Biochemist: The site on this DUF2891 family protein from Bacteroidota is a largely helical surface where aromatic and aliphatic side chains lie beside histidines, lysines and arginine. How does an 88-residue minibinder cover the greasy parts while accommodating the polar ones?

The target sequence is: MKYYLAALLVTTSLCFSQQLTEVQAVALAKLPMKCLQQEYPNKLSQMLADSTELAGPKTLHPAFYGCFDWHSSVHGHWSLVYLLNRFPNLAGREEIINKLKINLSKENIAQEIAYLNKKPL

The starting binder is: QRRRREEFEARINRIRQRWFEFRNGGFGPSERSLEREIMIDMLELMLDLWEDADEGENDDEFIDRIQEALDLLFEFLMPPASEEEEAQ

In silico complex, binder last:
């Protein structure tokens, strides 16, 4: 009885000091892999000058439309790239890279720049 | 190629310096204009990475370069929410 309690306490302390594992990294990748290309729900913080400016989140932010808003989308992309660099043999690596290349394509980044340039001073 | 890497890092350092001055200088009514310019500079860095990648970049080089650009965007987009809440 007493030996099991002491072993439990030691095991708990070791868990707090553990480094991120590849299994945990795969689990952490699941949320951004699910949301980066999920257009809704979405919080667009945009003032419209008139109805011609009305468009959906993906049209307005073709790179960063997923994960609810622009900030969360950037964070989701960052998280996937971090995990890929931290775990070069991460399970699902090819699928993650393909999703990043689709969202962060030249065309999509150019449209994000064009969007920012349309904002009034 | 090595010149582009050095130029890329120099642009990153200039963007970080502008961001530091923005946060500490308290720029007045033009704060949103400067913020927009800094975001555009960061996105143009990502476009330049793609032009280099078309010359045979493998996936590891893509991931490494994209991480540096996304680090800037992520750090810049972290708003000082506690400062806004303190003002309330």
């Amino acid at each position: 009885m007493k030996y099991y309690l002491a072993a439990l306490l030691v095991t708990t302390s070791l868990c707090f000091s553990q480094q991120l594992t590849e299994v945990q990294a795969v689990a952490l990748a699941k949320l951004p892999m699910k949301c980066l290309q999920q257009e809704y729900p979405n919080k667009l913080s945009q003032m419209l000058a008139d109805s011609t400016e009305l468009a959906g989140p993906k049209t307005l932010h073709p790179a960063f439309y997923g994960c609810f808003d622009w900030h969360s989308s950037v964070h989701g992309h960052w998280s996937l790239v971090y995990l890929l660099n931290r775990f070069p043999n991460l399970a699902g690596r090819e699928e993650i890279i393909n999703k990043l290349k689709i969202n962060l394509s030249k065309e999509n980044i150019a449209q994000e720049i064009a969007y920012l340039n349309k904002k009034p001073l | 190629q090595r010149r582009r890497r050095e130029e890329f890092e120099a642009r990153i350092n200039r963007i970080r310096q502008r961001w530091f001055e923005f946060r500490n200088g308290g720029f007045g009514p033009s704060e949103r204009s400067l913020e927009r310019e800094i975001m555009i500079d960061m996105l143009e860095l990502m476009l330049d990475l793609w032009e280099d990648a078309d010359e045979g970049e493998n996936d590891d080089e893509f991931i490494d370069r994209i991480q540096e650009a996304l680090d800037l965007l992520f750090e810049f987009l972290m708003p000082p929410a506690s400062e806004e809440e303190e003002a309330q």

Structural biologist: It lays its second and third helices across the site. Every structure and outcome here is computed by prediction, with no binding measured. Each candidate carries replacements in the binder and is compared with the incumbent, the best design so far.

Biochemist: Is Glu51Arg/Asp54Glu expected to keep, gain or lose binding?

Structural biologist: Likely to keep it, so the starting design stays. On the second helix, position 51 only grazes the target's Lys106 either way. The longer Glu54 forms a salt bridge with that lysine, but the binder's Trp50 loses its packing against target Leu104, perhaps offsetting the benefit.

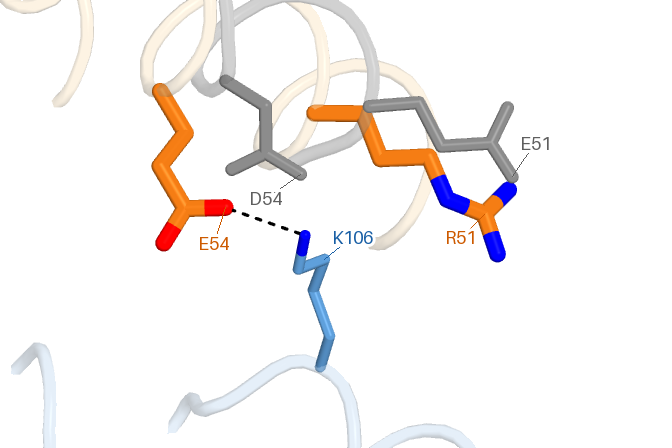
Glu51Arg/Asp54Glu beside target Lys106, with old side chains gray, new ones orange and target residues blue. The close-ups each come from a single predicted structure, whose polar contacts are dashed; only those that persist from model to model count as bonds in the text.

Biochemist: What consequence does Met39Ile have?

Structural biologist: Predicted binding becomes stronger, and this becomes the incumbent. Met39, on the second helix, rests against the target's Trp70 and Leu116, while isoleucine keeps only Leu116. The contacts don't explain the gain, though a less flexible side chain may cost less to immobilize.

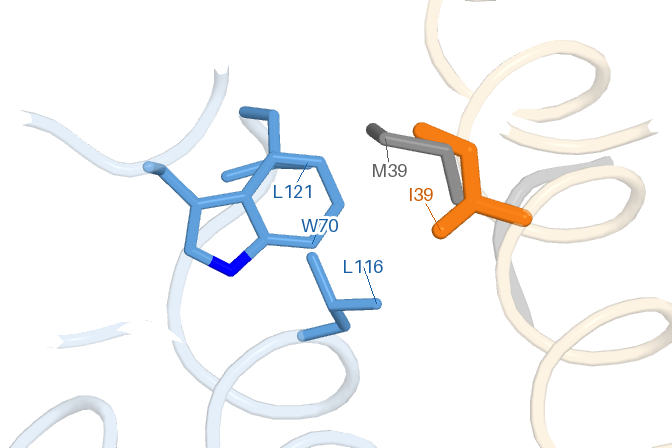
Met39Ile with target Trp70, Leu116 and Leu121.

Biochemist: Does Leu77Phe lose affinity?

Structural biologist: No, predicted affinity is preserved, and the incumbent stays. Near the end of the third helix, phenylalanine meets the same target residues as leucine: Trp70, His71 and Val74. The ring apparently fits without adding anything.

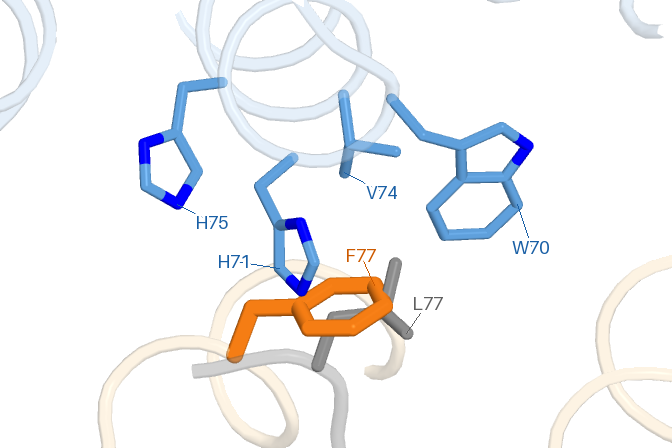
Leu77Phe with target Trp70, His71, Val74 and His75.

Biochemist: Does Trp50Met/Phe74Tyr do anything to binding at all?

Structural biologist: Yes, it is predicted to strengthen it, and both replacements carry forward. Trp50 lies against target Lys101, Leu104, Ser105 and Lys106, hydrogen bonding to the Leu104 backbone. Met50 gives up that bond and sits against Ser105, Lys106 and Ile109, a flexible chain that may suit this mixed surface. On the third helix, Tyr74 keeps phenylalanine's contacts with target His75 and Trp78. Neither replacement can be credited alone.

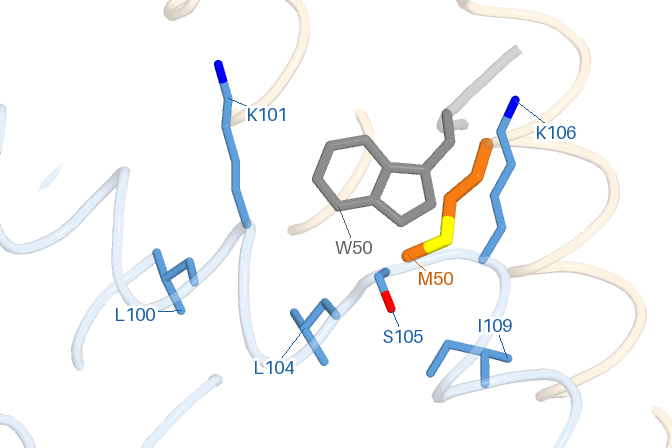
Trp50Met with target Leu100, Lys101, Leu104, Ser105, Lys106 and Ile109.

Biochemist: Briefly: Leu77Trp and binding?

Structural biologist: No predicted effect, so the incumbent stands. Tryptophan still covers target Trp70, His71 and Val74, although a backbone hydrogen bond to His71 disappears. This position seems indifferent to extra hydrophobic bulk.

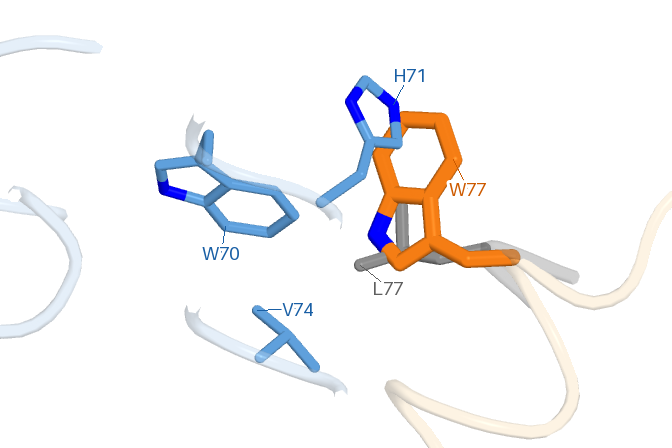
Leu77Trp with target Trp70, His71 and Val74.

Biochemist: Tell me whether Asp60Glu gains or loses affinity.

Structural biologist: Neither; modelled affinity is unchanged, and Asp60 stays. Early in the third helix, it forms a salt bridge with target Arg93, which glutamate only brushes. That bridge may matter little, or a new contact between binder Ser33 and target Leu121 may compensate.

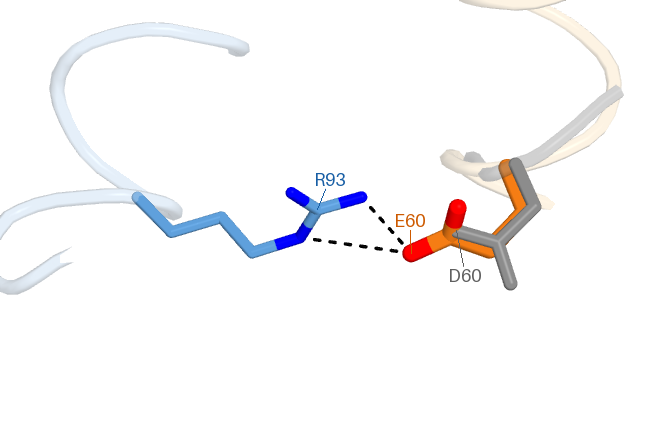
Asp60Glu with target Arg93.

Biochemist: What is expected of Ile40Leu/Leu70Arg?

Structural biologist: It is likely to lose binding by a large margin, and is set aside. In the incumbent, Ile40 touches target Leu116, and Leu70, midway along the third helix, nestles against target His77, Trp78 and Val81. The candidate has no reliable bound arrangement. Burying a charge at 70 is the plausible cause, though Ile40Leu could contribute.

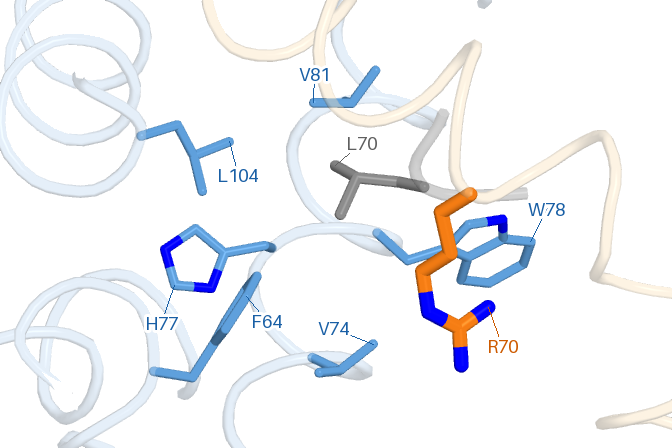
Leu70Arg laid onto the earlier design's pose, with target Phe64, Val74, His77, Trp78, Val81 and Leu104.

Biochemist: What consequence does Ile63Asp/Leu70Tyr have?

Structural biologist: Predicted binding becomes much weaker, so the incumbent remains. The model cannot place this binder with confidence, leaving only the old contacts to reason from. Aspartate would put a charge where Ile63, on the third helix, meets target Leu84 and Ile97, and tyrosine may crowd the space that Leu70 fills. Either or both could be responsible.

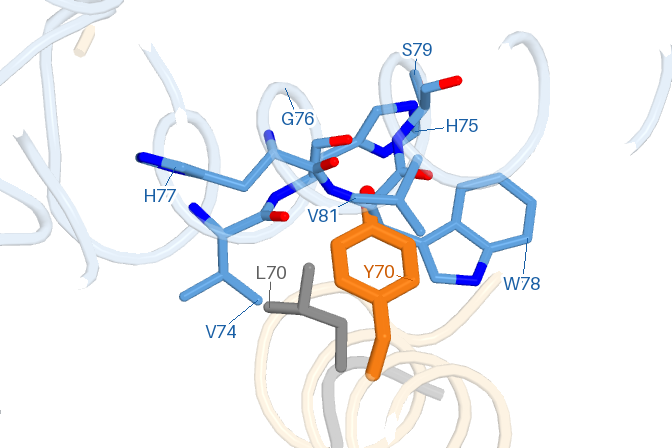
Leu70Tyr laid onto the earlier design's pose, with target Val74, His75, Gly76, His77, Trp78, Ser79 and Val81.

Biochemist: Does Glu44Ser lose affinity?

Structural biologist: No, computed affinity is preserved, and Glu44 stays. It leans from the second helix onto target Ile113, which serine hardly reaches. The binder's Leu47 picks up that contact, perhaps making up the difference.

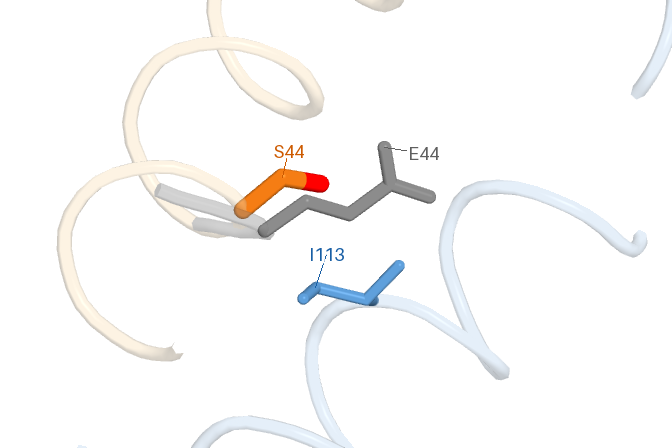
Glu44Ser with target Ile113.

Biochemist: Does Asp71Thr do anything to binding?

Structural biologist: Yes, the prediction is that it strengthens it, giving a new incumbent. Both side chains hydrogen bond from the third helix to target Trp78. Threonine does so without a charge, which probably makes it cheaper to strip of water beside an aromatic ring. Packing also shifts along the second helix, where binder Leu47 gains target Ile109 and Met46 loses it.

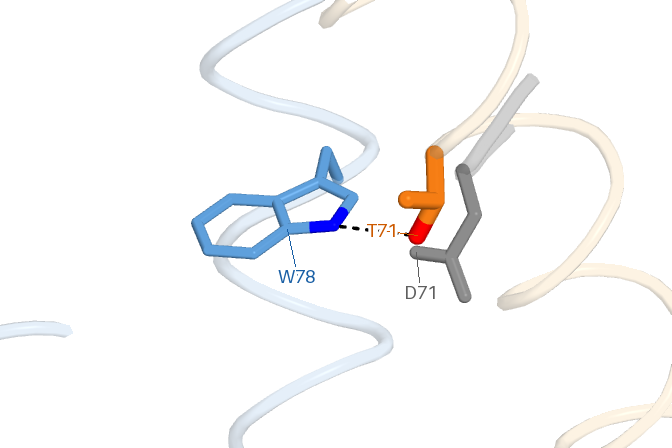
Asp71Thr with target Trp78.

Biochemist: Briefly: Arg23Ile/Leu73Phe and binding?

Structural biologist: No effect is predicted, and neither is kept. Position 23, on the first helix, makes no lasting contact with the target either way. On the third, Phe73 meets target Phe64, Trp70 and Val74 just as leucine does, so the ring finds no new partner.

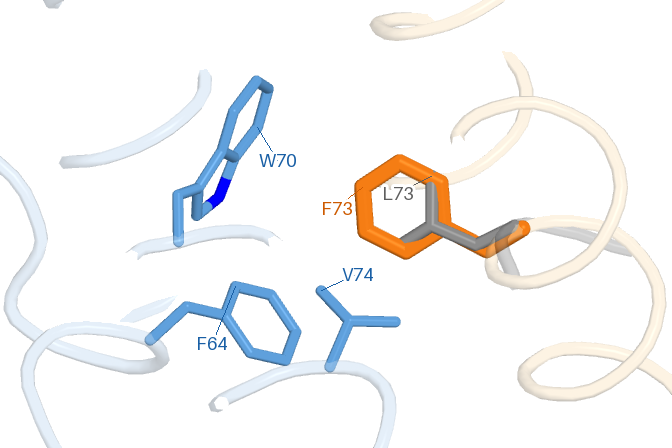
Leu73Phe with target Phe64, Trp70 and Val74.

Biochemist: Tell me whether Met46Ile/Ile66Leu gains or loses affinity.

Structural biologist: It gains predicted affinity and becomes the incumbent. On the second helix, Met46 touches target Leu104, whereas Ile46 touches Ile109. On the third, Leu66 keeps isoleucine's contacts with target Val81 and Leu104. Binder Leu43 also regains target Phe64, while Leu73 lets it go. The hydrophobic shapes may fit better, but the replacements' shares cannot be separated.

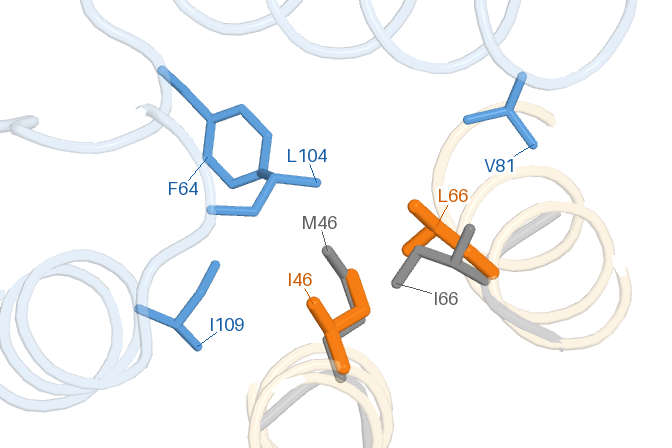
Met46Ile/Ile66Leu with target Phe64, Val81, Leu104 and Ile109.

Biochemist: Is Ile63Tyr/Leu66Phe expected to keep, gain or lose binding?

Structural biologist: Likely to lose it, so the incumbent holds. Tyr63 keeps target Leu84 and lies against Asn85, but gives up Ile97 and a backbone hydrogen bond to Asn85. Phe66 retains target Val81 and Leu104. Nearby, binder Asp59 loses both its contact with target Ile97 and its salt bridge to Lys101. Together the rings may nudge this end of the helix out of position.

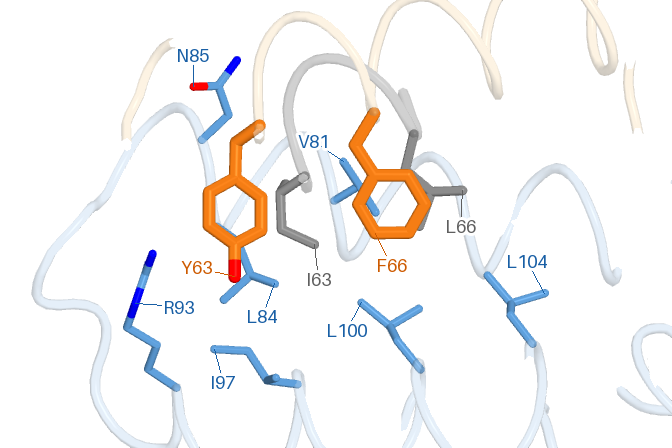
Ile63Tyr/Leu66Phe with target Val81, Leu84, Asn85, Arg93, Ile97, Leu100 and Leu104.

Biochemist: What consequence does Ile63Leu have?

Structural biologist: None; predicted binding is unchanged, and Ile63 stays. Leucine preserves the packing against target Leu84 and Ile97 and the backbone hydrogen bond to Asn85. An aliphatic side chain of this size seems to serve, whichever way it branches.

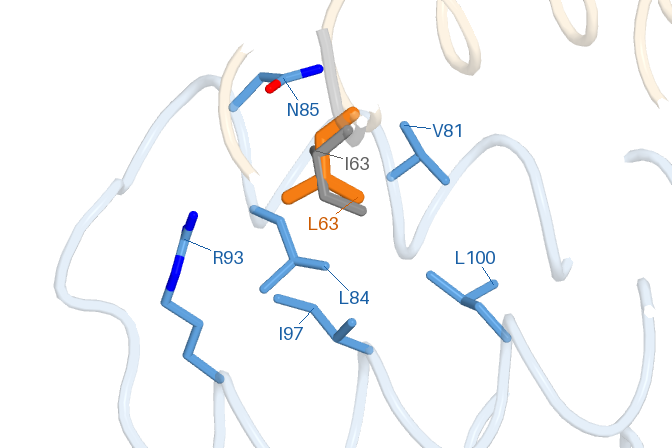
Ile63Leu with target Val81, Leu84, Asn85, Arg93, Ile97 and Leu100.

Biochemist: Does Phe62Gln lose affinity?

Structural biologist: Yes, predicted affinity is lost, so Phe62 remains. Its ring, on the third helix, rests against target Lys101, while glutamine finds no stable partner. The salt bridges from binder Asp54 to target Lys106 and from Asp59 to Lys101 vanish too. Aromatic rings pair well with lysine, and this one may steady the surrounding charged contacts.

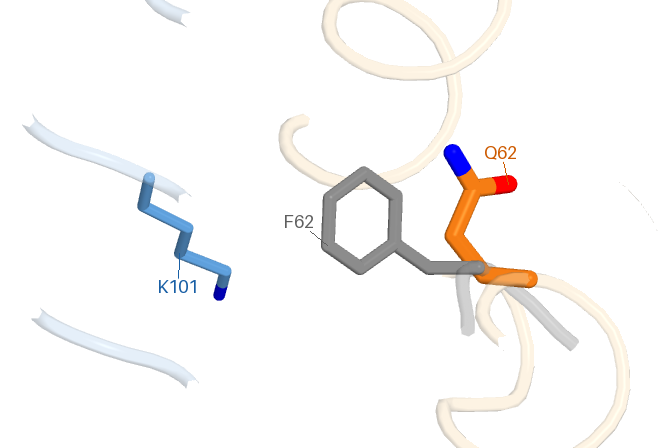
Phe62Gln with target Lys101.

Biochemist: Does Tyr74Val do anything to binding?

Structural biologist: Not really, it is neutral in the prediction, and Tyr74 stays. Valine still reaches target His75 and Trp78, so a ring appears unnecessary here.

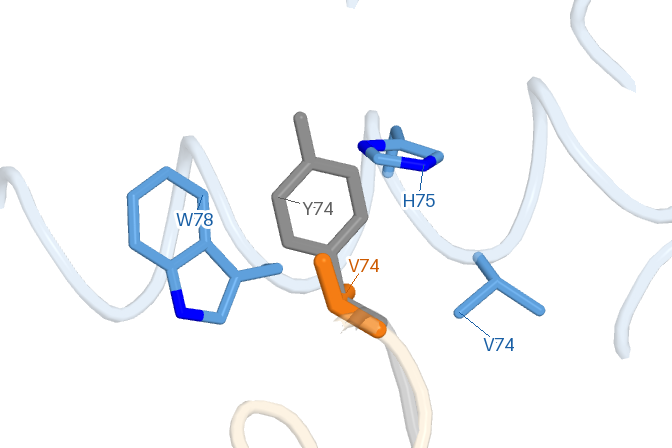
Tyr74Val with target Val74, His75 and Trp78.

Biochemist: Which design comes out best overall?

Structural biologist: The one carrying Met39Ile/Met46Ile/Trp50Met/Ile66Leu/Asp71Thr/Phe74Tyr. It is predicted to bind far better than the starting design, with a confidently modelled interface.

Its sequence is: QRRRREEFEARINRIRQRWFEFRNGGFGPSERSLEREIIIDMLELILDLMEDADEGENDDEFIDRLQEALTLLYEFLMPPASEEEEAQ

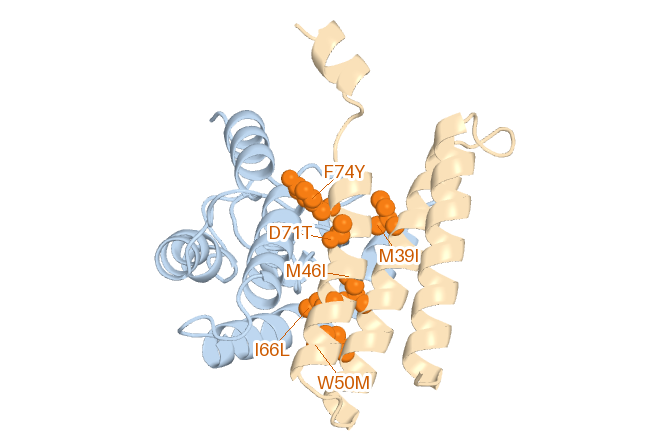
The whole final complex, with the target pale blue, the binder pale orange and side chains that differ from the start as orange spheres.

Biochemist: So what does this target want from a binder?

Structural biologist: The predictions favor a hydrophobic face of mostly medium-sized side chains. On the binder's second helix, Ile39, Ile40, Leu43, Ile46, Leu47 and Met50 cover the target from Leu116 through Ile109 to Leu104. On the third, Ile63, Leu66 and Leu70 cover target Leu84, Ile97, Val81 and Trp78.

Around that face, they favor a neutral hydrogen-bonding partner at binder position 71 for target Trp78, and phenylalanine at 62 against target Lys101. Binder Asp54 and Asp59 pair with the target's lysines, though neither is shown to be essential. Binder positions 73, 74 and 77 accept hydrophobic side chains of different sizes, and 44 and 60 tolerate the polar alternatives tried.

The predictions argue against glutamine at 62, and against charges or aromatic rings at 63 and 70 or a ring at 66, although the evidence for those three positions comes only from paired replacements.